# Mutating a minibinder against a Cytophagales STAS/SEC14 protein

The target was a STAS/SEC14 domain-containing protein from Cytophagales, possibly a single domain of it. The binder was a 79-residue miniprotein.

Target sequence: MDNLYFDSLTLFHDPALRLLYHRWRGTYNSHLFQPAVRHIQSLLEQRNVEYWIVDLNGLPNLGLEDQFWISAEVLPQVAQLPHLRQLALVLSSNVYNQLAAESILHLGNRHLQFEVQFFSDTASAFDWLINPTLESATPAQLLAEQASLRPVA

Starting binder sequence: MALTASARRRPTPDPDIITVDLTATVGDNDYSGTITFDADEPYTETMRSEDGNEIFLYLRRDYVLVETADGDVAFFRIE

Folding the sequences together gives this model.
């Protein structure tokens, strides 16, 4: 198990689980963001990652160019990776980036071979990927807690 | 912020009851304690440093997930 650090990311990789987690740290501009995303993409491929956790906490507002770049270029390339099975997105209090992530996935999700789900916290995301029996009793409860910000009848 | 942790399992009579000696360091803050939990249920714990700073622990059979108040996360196996 490797807790890896990159200047703009908190990152760790568990090769036995084929799991990659990352979260943004520090300031944002495209010159910092795009290389970090390419580094993540490289890790997803080189380490045959099956379980991918993207933590949206700490991510400043993504510019529209970067949102389009992810949906038009990055996500289609990631969708070609044969090992990726599940993507967990950990929500932040930043509604802008939550909506940006939903938009990116909607625009790029036509041919994804992996399942995507949103979580209110990191532990729930890990449980869904590593402990599916535990998580299967929890996901509706956790989504209901997150959805209390936006309840659906 | 630098985050290191160590988790060591003590032998227990019931293999589904886990007792862990945990130490962690986050920046200048040190945390330690012994935690007992049922491995078949999700378990969470809060630890406090002498200065009152907190970390959040998510404990499972084979690992601990450590989260700081600043939202940094690290994964450690229980040894």
């Amino acid at each position: 198990m490797d807790n890896l650090y990159f200047d703009s990311l908190t990152l760790f990789h568990d090769p036995a689980l084929r799991l990659l987690y990352h979260r943004w740290r520090g300031t944002y501009n495209s010159h910092l963001f795009q290389p970090a995303v390419r580094h993540i993409q490289s890790l997803l491929e080189q380490r045959n990652v099956e379980y991918w956790i993207v933590d949206l906490n700490g991510l400043p507002n993504l510019g529209l160019e970067d949102q389009f770049w992810i949906s038009a270029e990055v996500l289609p390339q990631v969708a070609q990776l044969p090992h990726l099975r599940q993507l967990a997105l950990v929500l932040s209090s930043n509604v802008y980036n939550q909506l940006a992530a939903e938009s990116i996935l909607h625009l790029g999700n036509r041919h994804l071979q992996f399942e995507v789900q949103f979580f209110s916290d990191t532990a729930s995301a890990f449980d869904w990927l590593i402990n599916p029996t535990l998580e299967s009793a929890t996901p509706a409860q956790l989504l209901a807690e997150q959805a209390s910000l936006r309840p659906v009848a | 912020m630098a985050l290191t942790a160590s988790a060591r399992r003590r032998p227990t009579p019931d293999p589904d009851i886990i007792t862990v000696d945990l130490t962690a360091t986050v920046g200048d803050n040190d945390y330690s304690g012994t935690i007992t939990f049922d491995a078949d249920e999700p378990y969470t714990e809060t630890m406090r440093s002498e200065d009152g700073n907190e970390i959040f622990l998510y404990l499972r059979r084979d690992y601990v997930l450590v989260e700081t108040a600043d939202g940094d996360v690290a994964f450690f196996r229980i040894e």

The site on the target combined strand residues (Thr10, Phe12, Asp14, Leu19, Tyr21, Arg23, Ile53), helical residues (Thr122, Ala123, Phe126, Asp127, Ile130) and loop residues (Leu17, Asn131, Leu134). Every structure and binding effect described here was computed, not measured.

Each variant was built on and compared with the template, the leading design at that point. The first template was the starting binder, which could not be reliably placed on the target.

## 1. G71K

Binder Gly71, in strand 7, had no assignable contacts in the starting model. Replacing it with lysine was expected to enhance affinity, and the variant became the template. Lys71 made a backbone hydrogen bond to target Arg23 and rested against target Asn57. Lysine is less flexible in its backbone than glycine and may have steadied the strand.

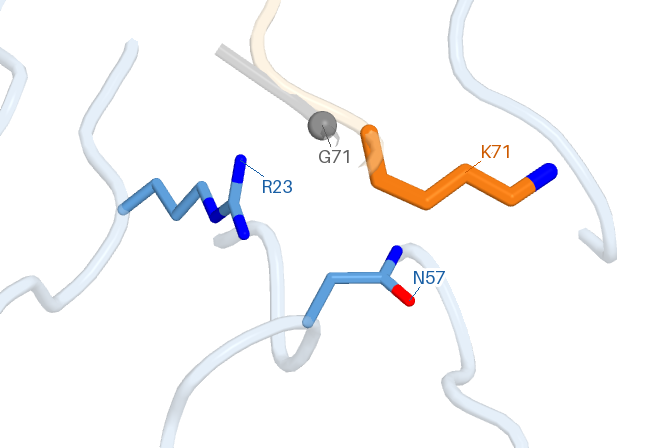
G71K near target Arg23 and Asn57, with the old side chain in gray, the new one in orange and target residues in blue. In every panel, a dashed line is a polar contact in that particular model; some don't hold up in repeat predictions, and the text doesn't count them.

## 2. I35V/V64A/L65M

Binder Ile35 (strand 3) and Val64 (strand 6) had no lasting contact with the target, whereas Leu65 (strand 6) lay against target Ala123 and Phe126. The predicted effect was negative. Met65 kept both partners and added target Thr122, Ala64 grazed target Phe126, and Val35 stayed clear. The binder moved, gaining some aromatic contacts but losing the hydrogen bond from its Tyr63 to target Asp127 and the salt bridge from its Arg77 to target Asp14. Those losses may have mattered, but no single mutation could be blamed.

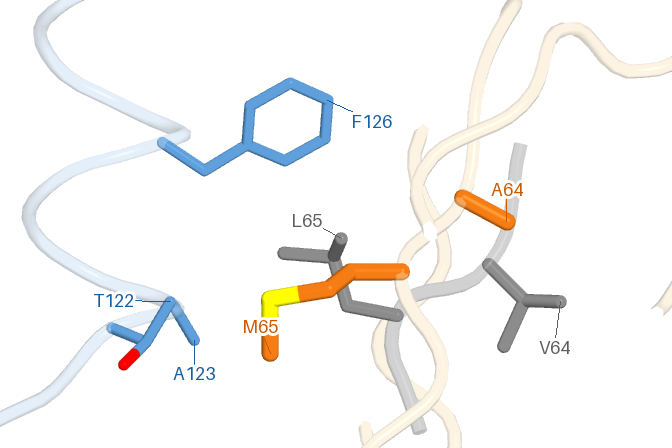
L65M and V64A beside target Thr122, Ala123 and Phe126.

## 3. D70I

Asp70, in a binder loop, formed a backbone hydrogen bond with target Arg23. Isoleucine here was expected to reduce affinity sharply, and the binder's placement became uncertain. Isoleucine has the same backbone bonding groups, so the cause may have been indirect: aspartate suits tight turns, which a branched, nonpolar residue can strain.

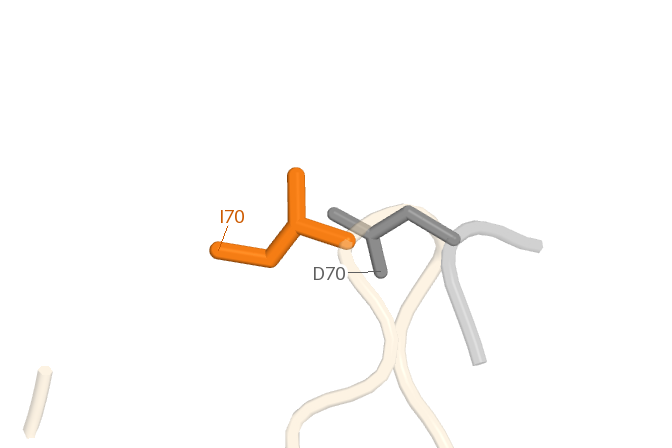
D70I, with no target residue near enough to draw.

## 4. V64A

Binder Val64 made no persistent target contact. The alanine variant was expected to be a weaker binder. Ala64 also stayed off the target, but the binder shifted. Its Tyr63 gained target Leu17 while losing Asp127 and Ile130, its Val73 reached target Tyr21, and its Leu65 left target Phe126. The smaller side chain probably acted indirectly, by changing how strand 6 sat.

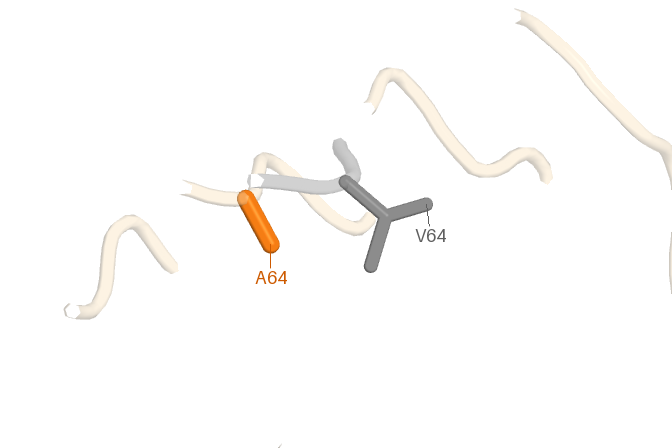
V64A, with no target residue within drawing distance.

## 5. L65M

Binder Leu65 covered Ala123 and Phe126 on the target helix. Methionine was expected to reduce affinity, and no dependable binding mode emerged. Both residues are hydrophobic, but the more flexible methionine may have defined the fit less well in this template.

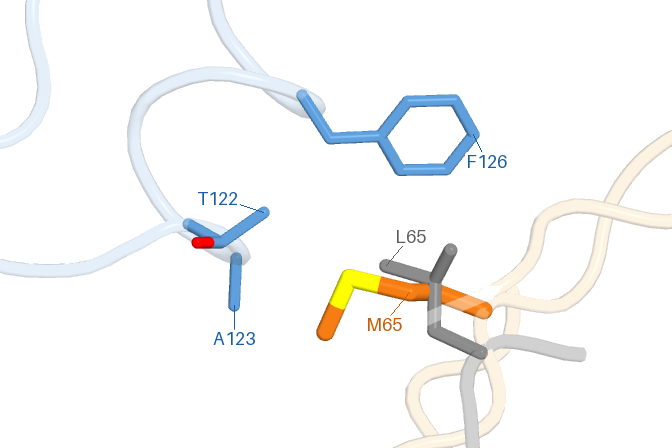
L65M with target Thr122, Ala123 and Phe126.

## 6. R60L

Arg60, in binder strand 5, formed a salt bridge with target Asp127 and leaned on target Leu134. The predicted effect of leucine was negative, and the complex was no longer well defined. Leucine cannot pair with a carboxylate, so losing the charge was a likely cause.

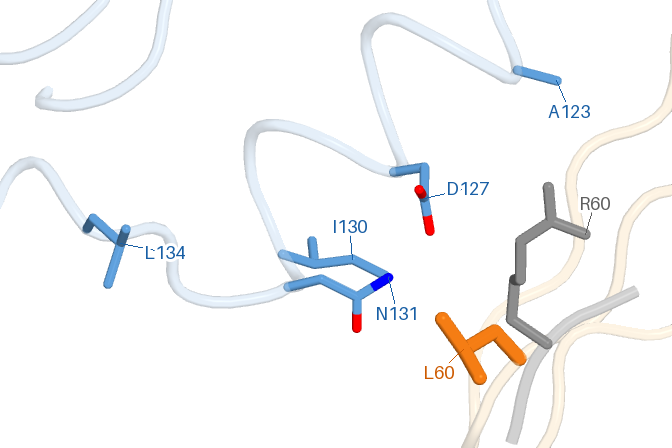
R60L amid target Ala123, Asp127, Ile130, Asn131 and Leu134.

## 7. N29D/L65M/E67Q

Binder Asn29 (strand 3) and Glu67 (strand 6) had no consistent target partners, while Leu65 touched target Ala123 and Phe126. This variant was expected to be a much weaker binder, and its position on the target was unresolved. The predicted loss exceeded that of L65M alone, suggesting that one or both charge changes contributed, though the contacts did not show how.

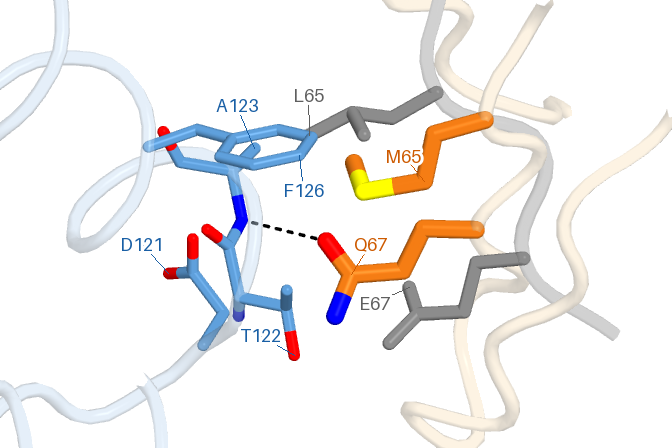
L65M and E67Q near target Asp121, Thr122, Ala123 and Phe126.

## 8. V73P

Val73, in binder strand 7, sat against target Thr122. Proline was expected to reduce affinity greatly, and the model gave no trustworthy arrangement of the two chains. Proline lacks an amide hydrogen and restricts the backbone, which the strand may not have accommodated in this template.

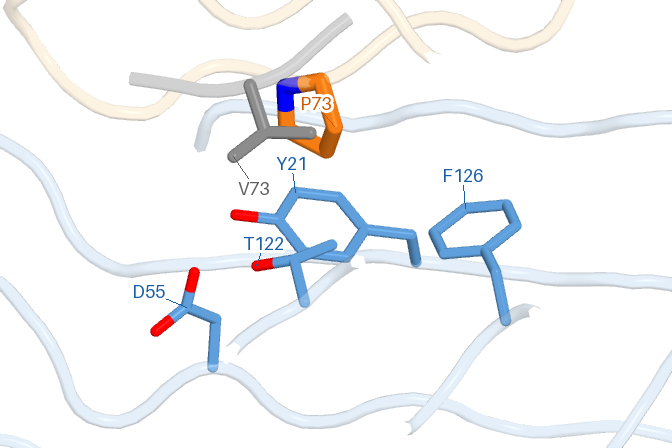
V73P with target Tyr21, Asp55, Thr122 and Phe126.

## 9. D40L

Asp40, in a binder loop, only brushed target Leu134. The predicted effect of leucine was negative, and the binder could not be docked with certainty. So faint a contact did not explain the result; the loop may have preferred a polar residue.

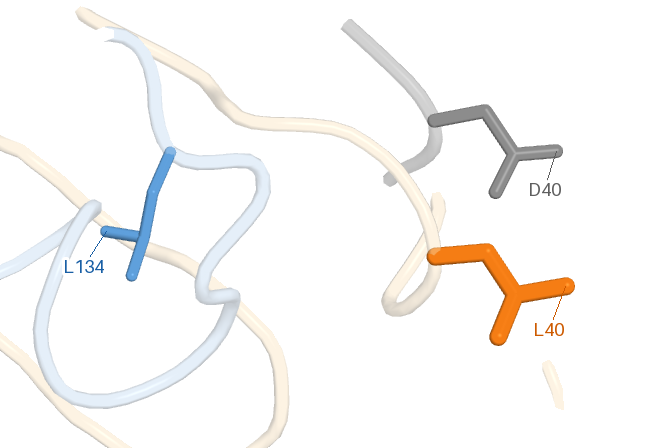
D40L next to target Leu134.

## 10. T12E

Binder Thr12 lay in a loop without regular target contact. Glutamate was expected to reduce affinity, and the binder's location became unclear. The contacts offered no explanation.

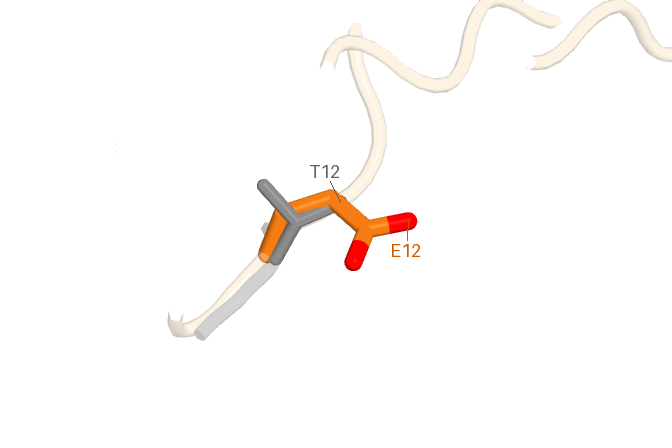
T12E, with the variant overlaid on the template's pose and no target residue close enough to show.

## 11. E54P/V64A/V73P

Binder Glu54, in a loop, and Val64 had no stable target contacts, while Val73 touched target Thr122. The combination was expected to enhance affinity greatly, and it became the template.

Pro73 lay against target Tyr21, Ala64 skimmed target Phe126, and Pro54 stayed off the target. The binder settled differently, its Tyr63 gaining target Leu17 and Phe126 and its Arg60 gaining target Ile130. It gave up the Tyr63 hydrogen bond to target Asp127, the Lys71 contact with target Asn57 and the Arg77 salt bridge to target Asp14.

Proline rings pack well against aromatic rings, and the new position may have improved nonpolar burial. Yet V64A and V73P had each been unfavorable alone, and E54P was never tested separately, so the credit belonged to the set.

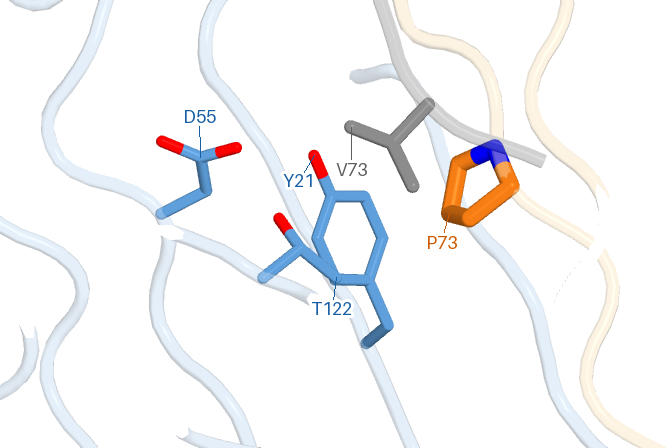
V73P with target Tyr21, Asp55 and Thr122.

## 12. G33A

Gly33, in binder strand 3, did not engage the target. The alanine variant was expected to be a weaker binder. Ala33 made no lasting contact either, so the interface did not account for the change; the added methyl may have crowded the binder's own fold.

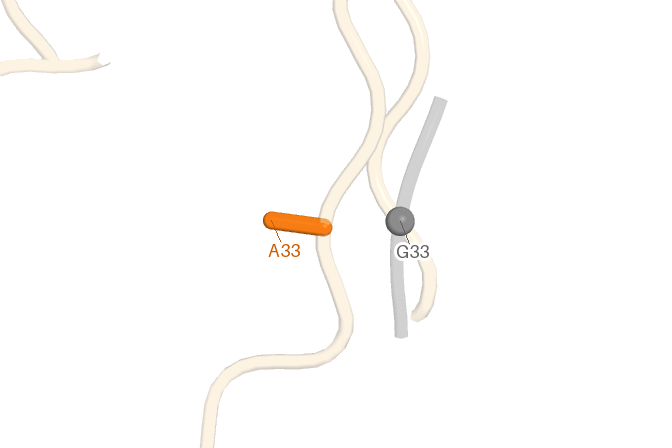
G33A, with no target residue nearby to draw.

## 13. R60K/Y63H/L65M

Binder Arg60 paired with target Asp127 and touched Ile130. In strand 6, binder Tyr63 covered target Leu17, Phe126 and Ile130, and binder Leu65 met target Thr122, Ala123 and Phe126. The predicted effect was negative.

Lys60 kept the salt bridge, and binder His63 and Tyr58 both gained hydrogen bonds to target Asp127. However, the three new side chains lost target Ile130, Leu17 and Phe126, respectively. The extra polar bonds apparently did not make up for thinner packing, although the individual effects were not separated.

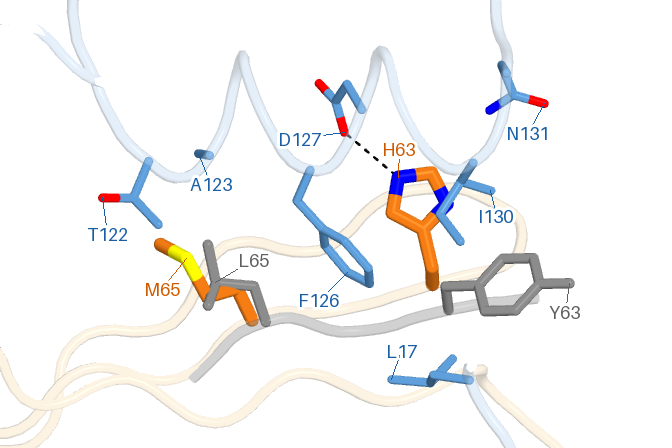
Y63H and L65M with target Leu17, Thr122, Ala123, Phe126, Asp127, Ile130 and Asn131.

## 14. L65V/E67D/P73E

Binder Leu65 contacted target Thr122, Ala123 and Phe126, binder Glu67 just reached target Thr122, and binder Pro73 rested on target Tyr21. These mutations were expected to reduce affinity severely, and no credible binding mode remained. Shortening a hydrophobic side chain and putting a charge beside the tyrosine ring were both plausible causes, but neither was isolated.

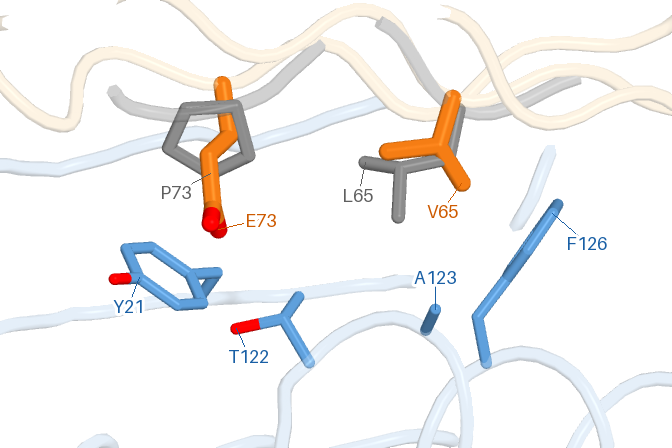
P73E and L65V overlaid on the template's pose, with target Tyr21, Thr122, Ala123 and Phe126.

## 15. F75L

Phe75, in binder strand 7, occupied a pocket lined by target Phe12, Leu19, Tyr21, Ile53, Thr122 and Phe126. The leucine variant was expected to be a far weaker binder, and it could not be positioned reliably. Leucine probably underfilled the pocket, and it offered no ring to the surrounding aromatics.

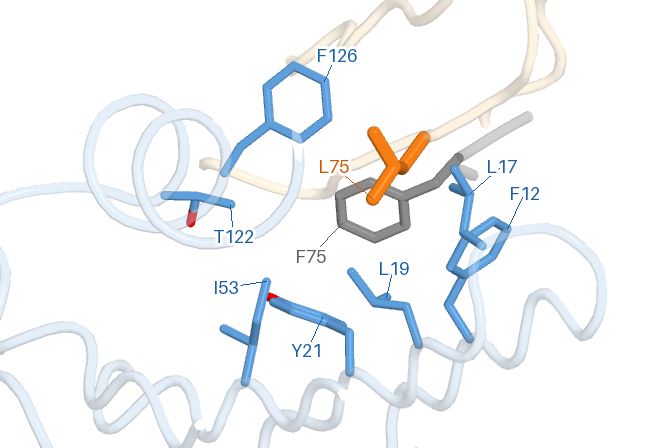
F75L among target Phe12, Leu17, Leu19, Tyr21, Ile53, Thr122 and Phe126.

## 16. Y63H/L65M/K71G

Binder Tyr63 and Leu65 shared target Phe126 and covered its nonpolar neighbors, while the backbone of binder Lys71 bonded to target Arg23. The predicted effect was roughly neutral, and the template was retained.

His63 traded target Leu17 for a hydrogen bond to Asp127, Met65 lost target Phe126, and binder Arg60 lost target Ile130. Gly71 preserved the backbone bond. Comparison with variant 13 hinted that arginine suited binder position 60 better than lysine, but the two also differed at position 71.

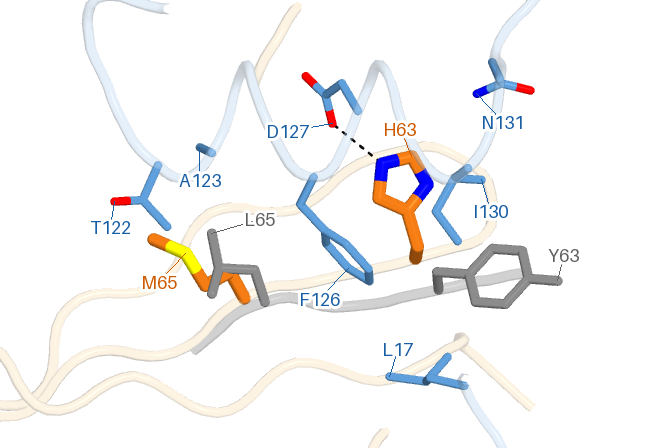
Y63H and L65M alongside target Leu17, Thr122, Ala123, Phe126, Asp127, Ile130 and Asn131.

## 17. Y58F

Tyr58, in binder strand 5, touched target Ala123. Removing its hydroxyl was expected to enhance affinity, and this variant became the template. Phe58 kept target Ala123 and added Phe126 and Asp127, although binder Arg60 lost target Ile130. Without a polar group to satisfy, the ring could probably sit closer to the helix.

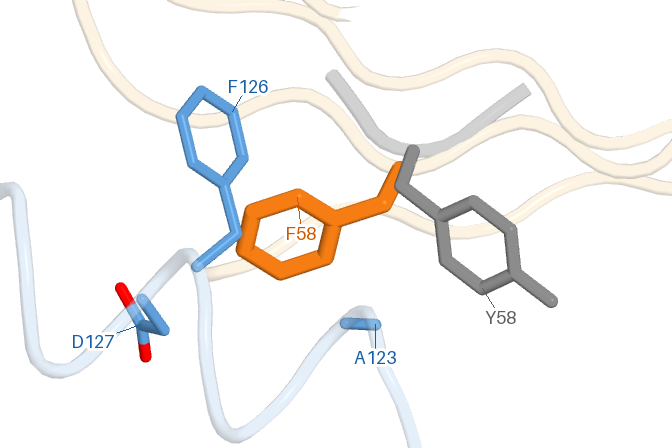
Y58F against target Ala123, Phe126 and Asp127.

## 18. K71G

Binder Lys71 still made its backbone hydrogen bond to target Arg23. Restoring glycine was expected to reduce affinity. Gly71 only grazed target Tyr21 and Arg23. Binder Ala74 gained target Phe12, but binder Phe58 lost target Phe126 and Asp127, and binder Arg60 lost its packing with that aspartate. Glycine may have loosened the strand, though variant 16 showed that it could hold the bond in another context.

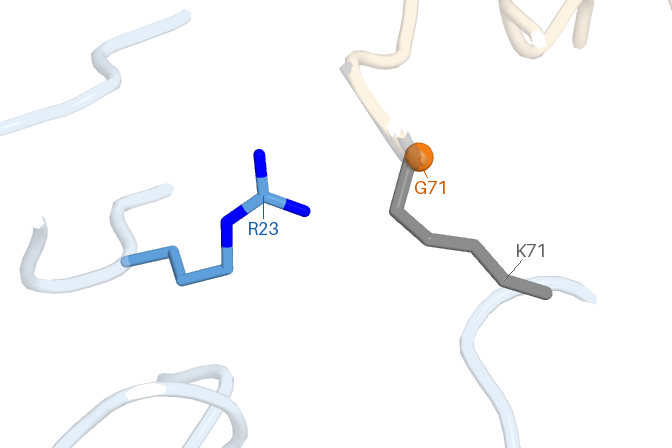
K71G beside target Arg23.

## 19. I18V

Ile18, in binder strand 2, had no sustained target contact. Valine was expected to leave affinity essentially unchanged, and the template was kept. Val18 also stayed off the interface, consistent with a conservative change away from the site.

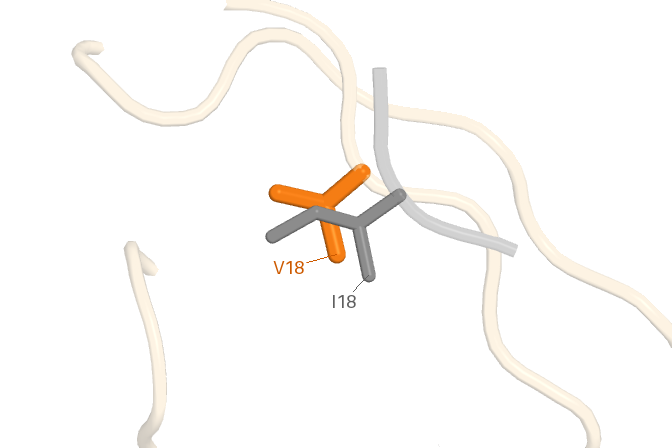
I18V, with no target residue close enough to display.

## The final design

The best design was variant 17, carrying E54P/Y58F/V64A/G71K/V73P. It was expected to be a far stronger binder than the starting design, and its interface was modelled with confidence.

Final binder sequence: MALTASARRRPTPDPDIITVDLTATVGDNDYSGTITFDADEPYTETMRSEDGNPIFLFLRRDYALVETADKDPAFFRIE

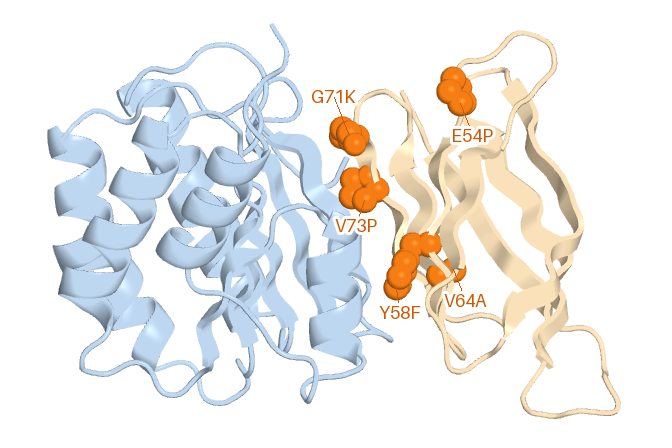
The final complex, with the target in pale blue, the binder in pale orange and side chains that differ from the start as orange spheres.

## What this target wants from a binder

The predictions favored a hydrophobic center with polar contacts at its edges. Binder position 75 called for phenylalanine in the pocket between the target's strands and helix. Binder Phe58, Tyr63 and Leu65 converged on target Phe126, with phenylalanine preferred to tyrosine at 58. Binder Pro73 suited target Tyr21, but was favorable only alongside Pro54 and Ala64.

At one edge, the models favored a positive charge at binder position 60, opposite target Asp127. At the other, target Arg23 took backbone hydrogen bonds from binder Asp70 and Lys71, plus a salt bridge from binder Asp72, which was never varied.

The predictions argued against shrinking binder Phe75, removing the charge at 60, placing isoleucine at 70 or restoring glycine alone at 71. No variant replacing binder Leu65 improved on its template. They also discouraged treating positions outside the interface as free to change, or judging a combination by its single mutations.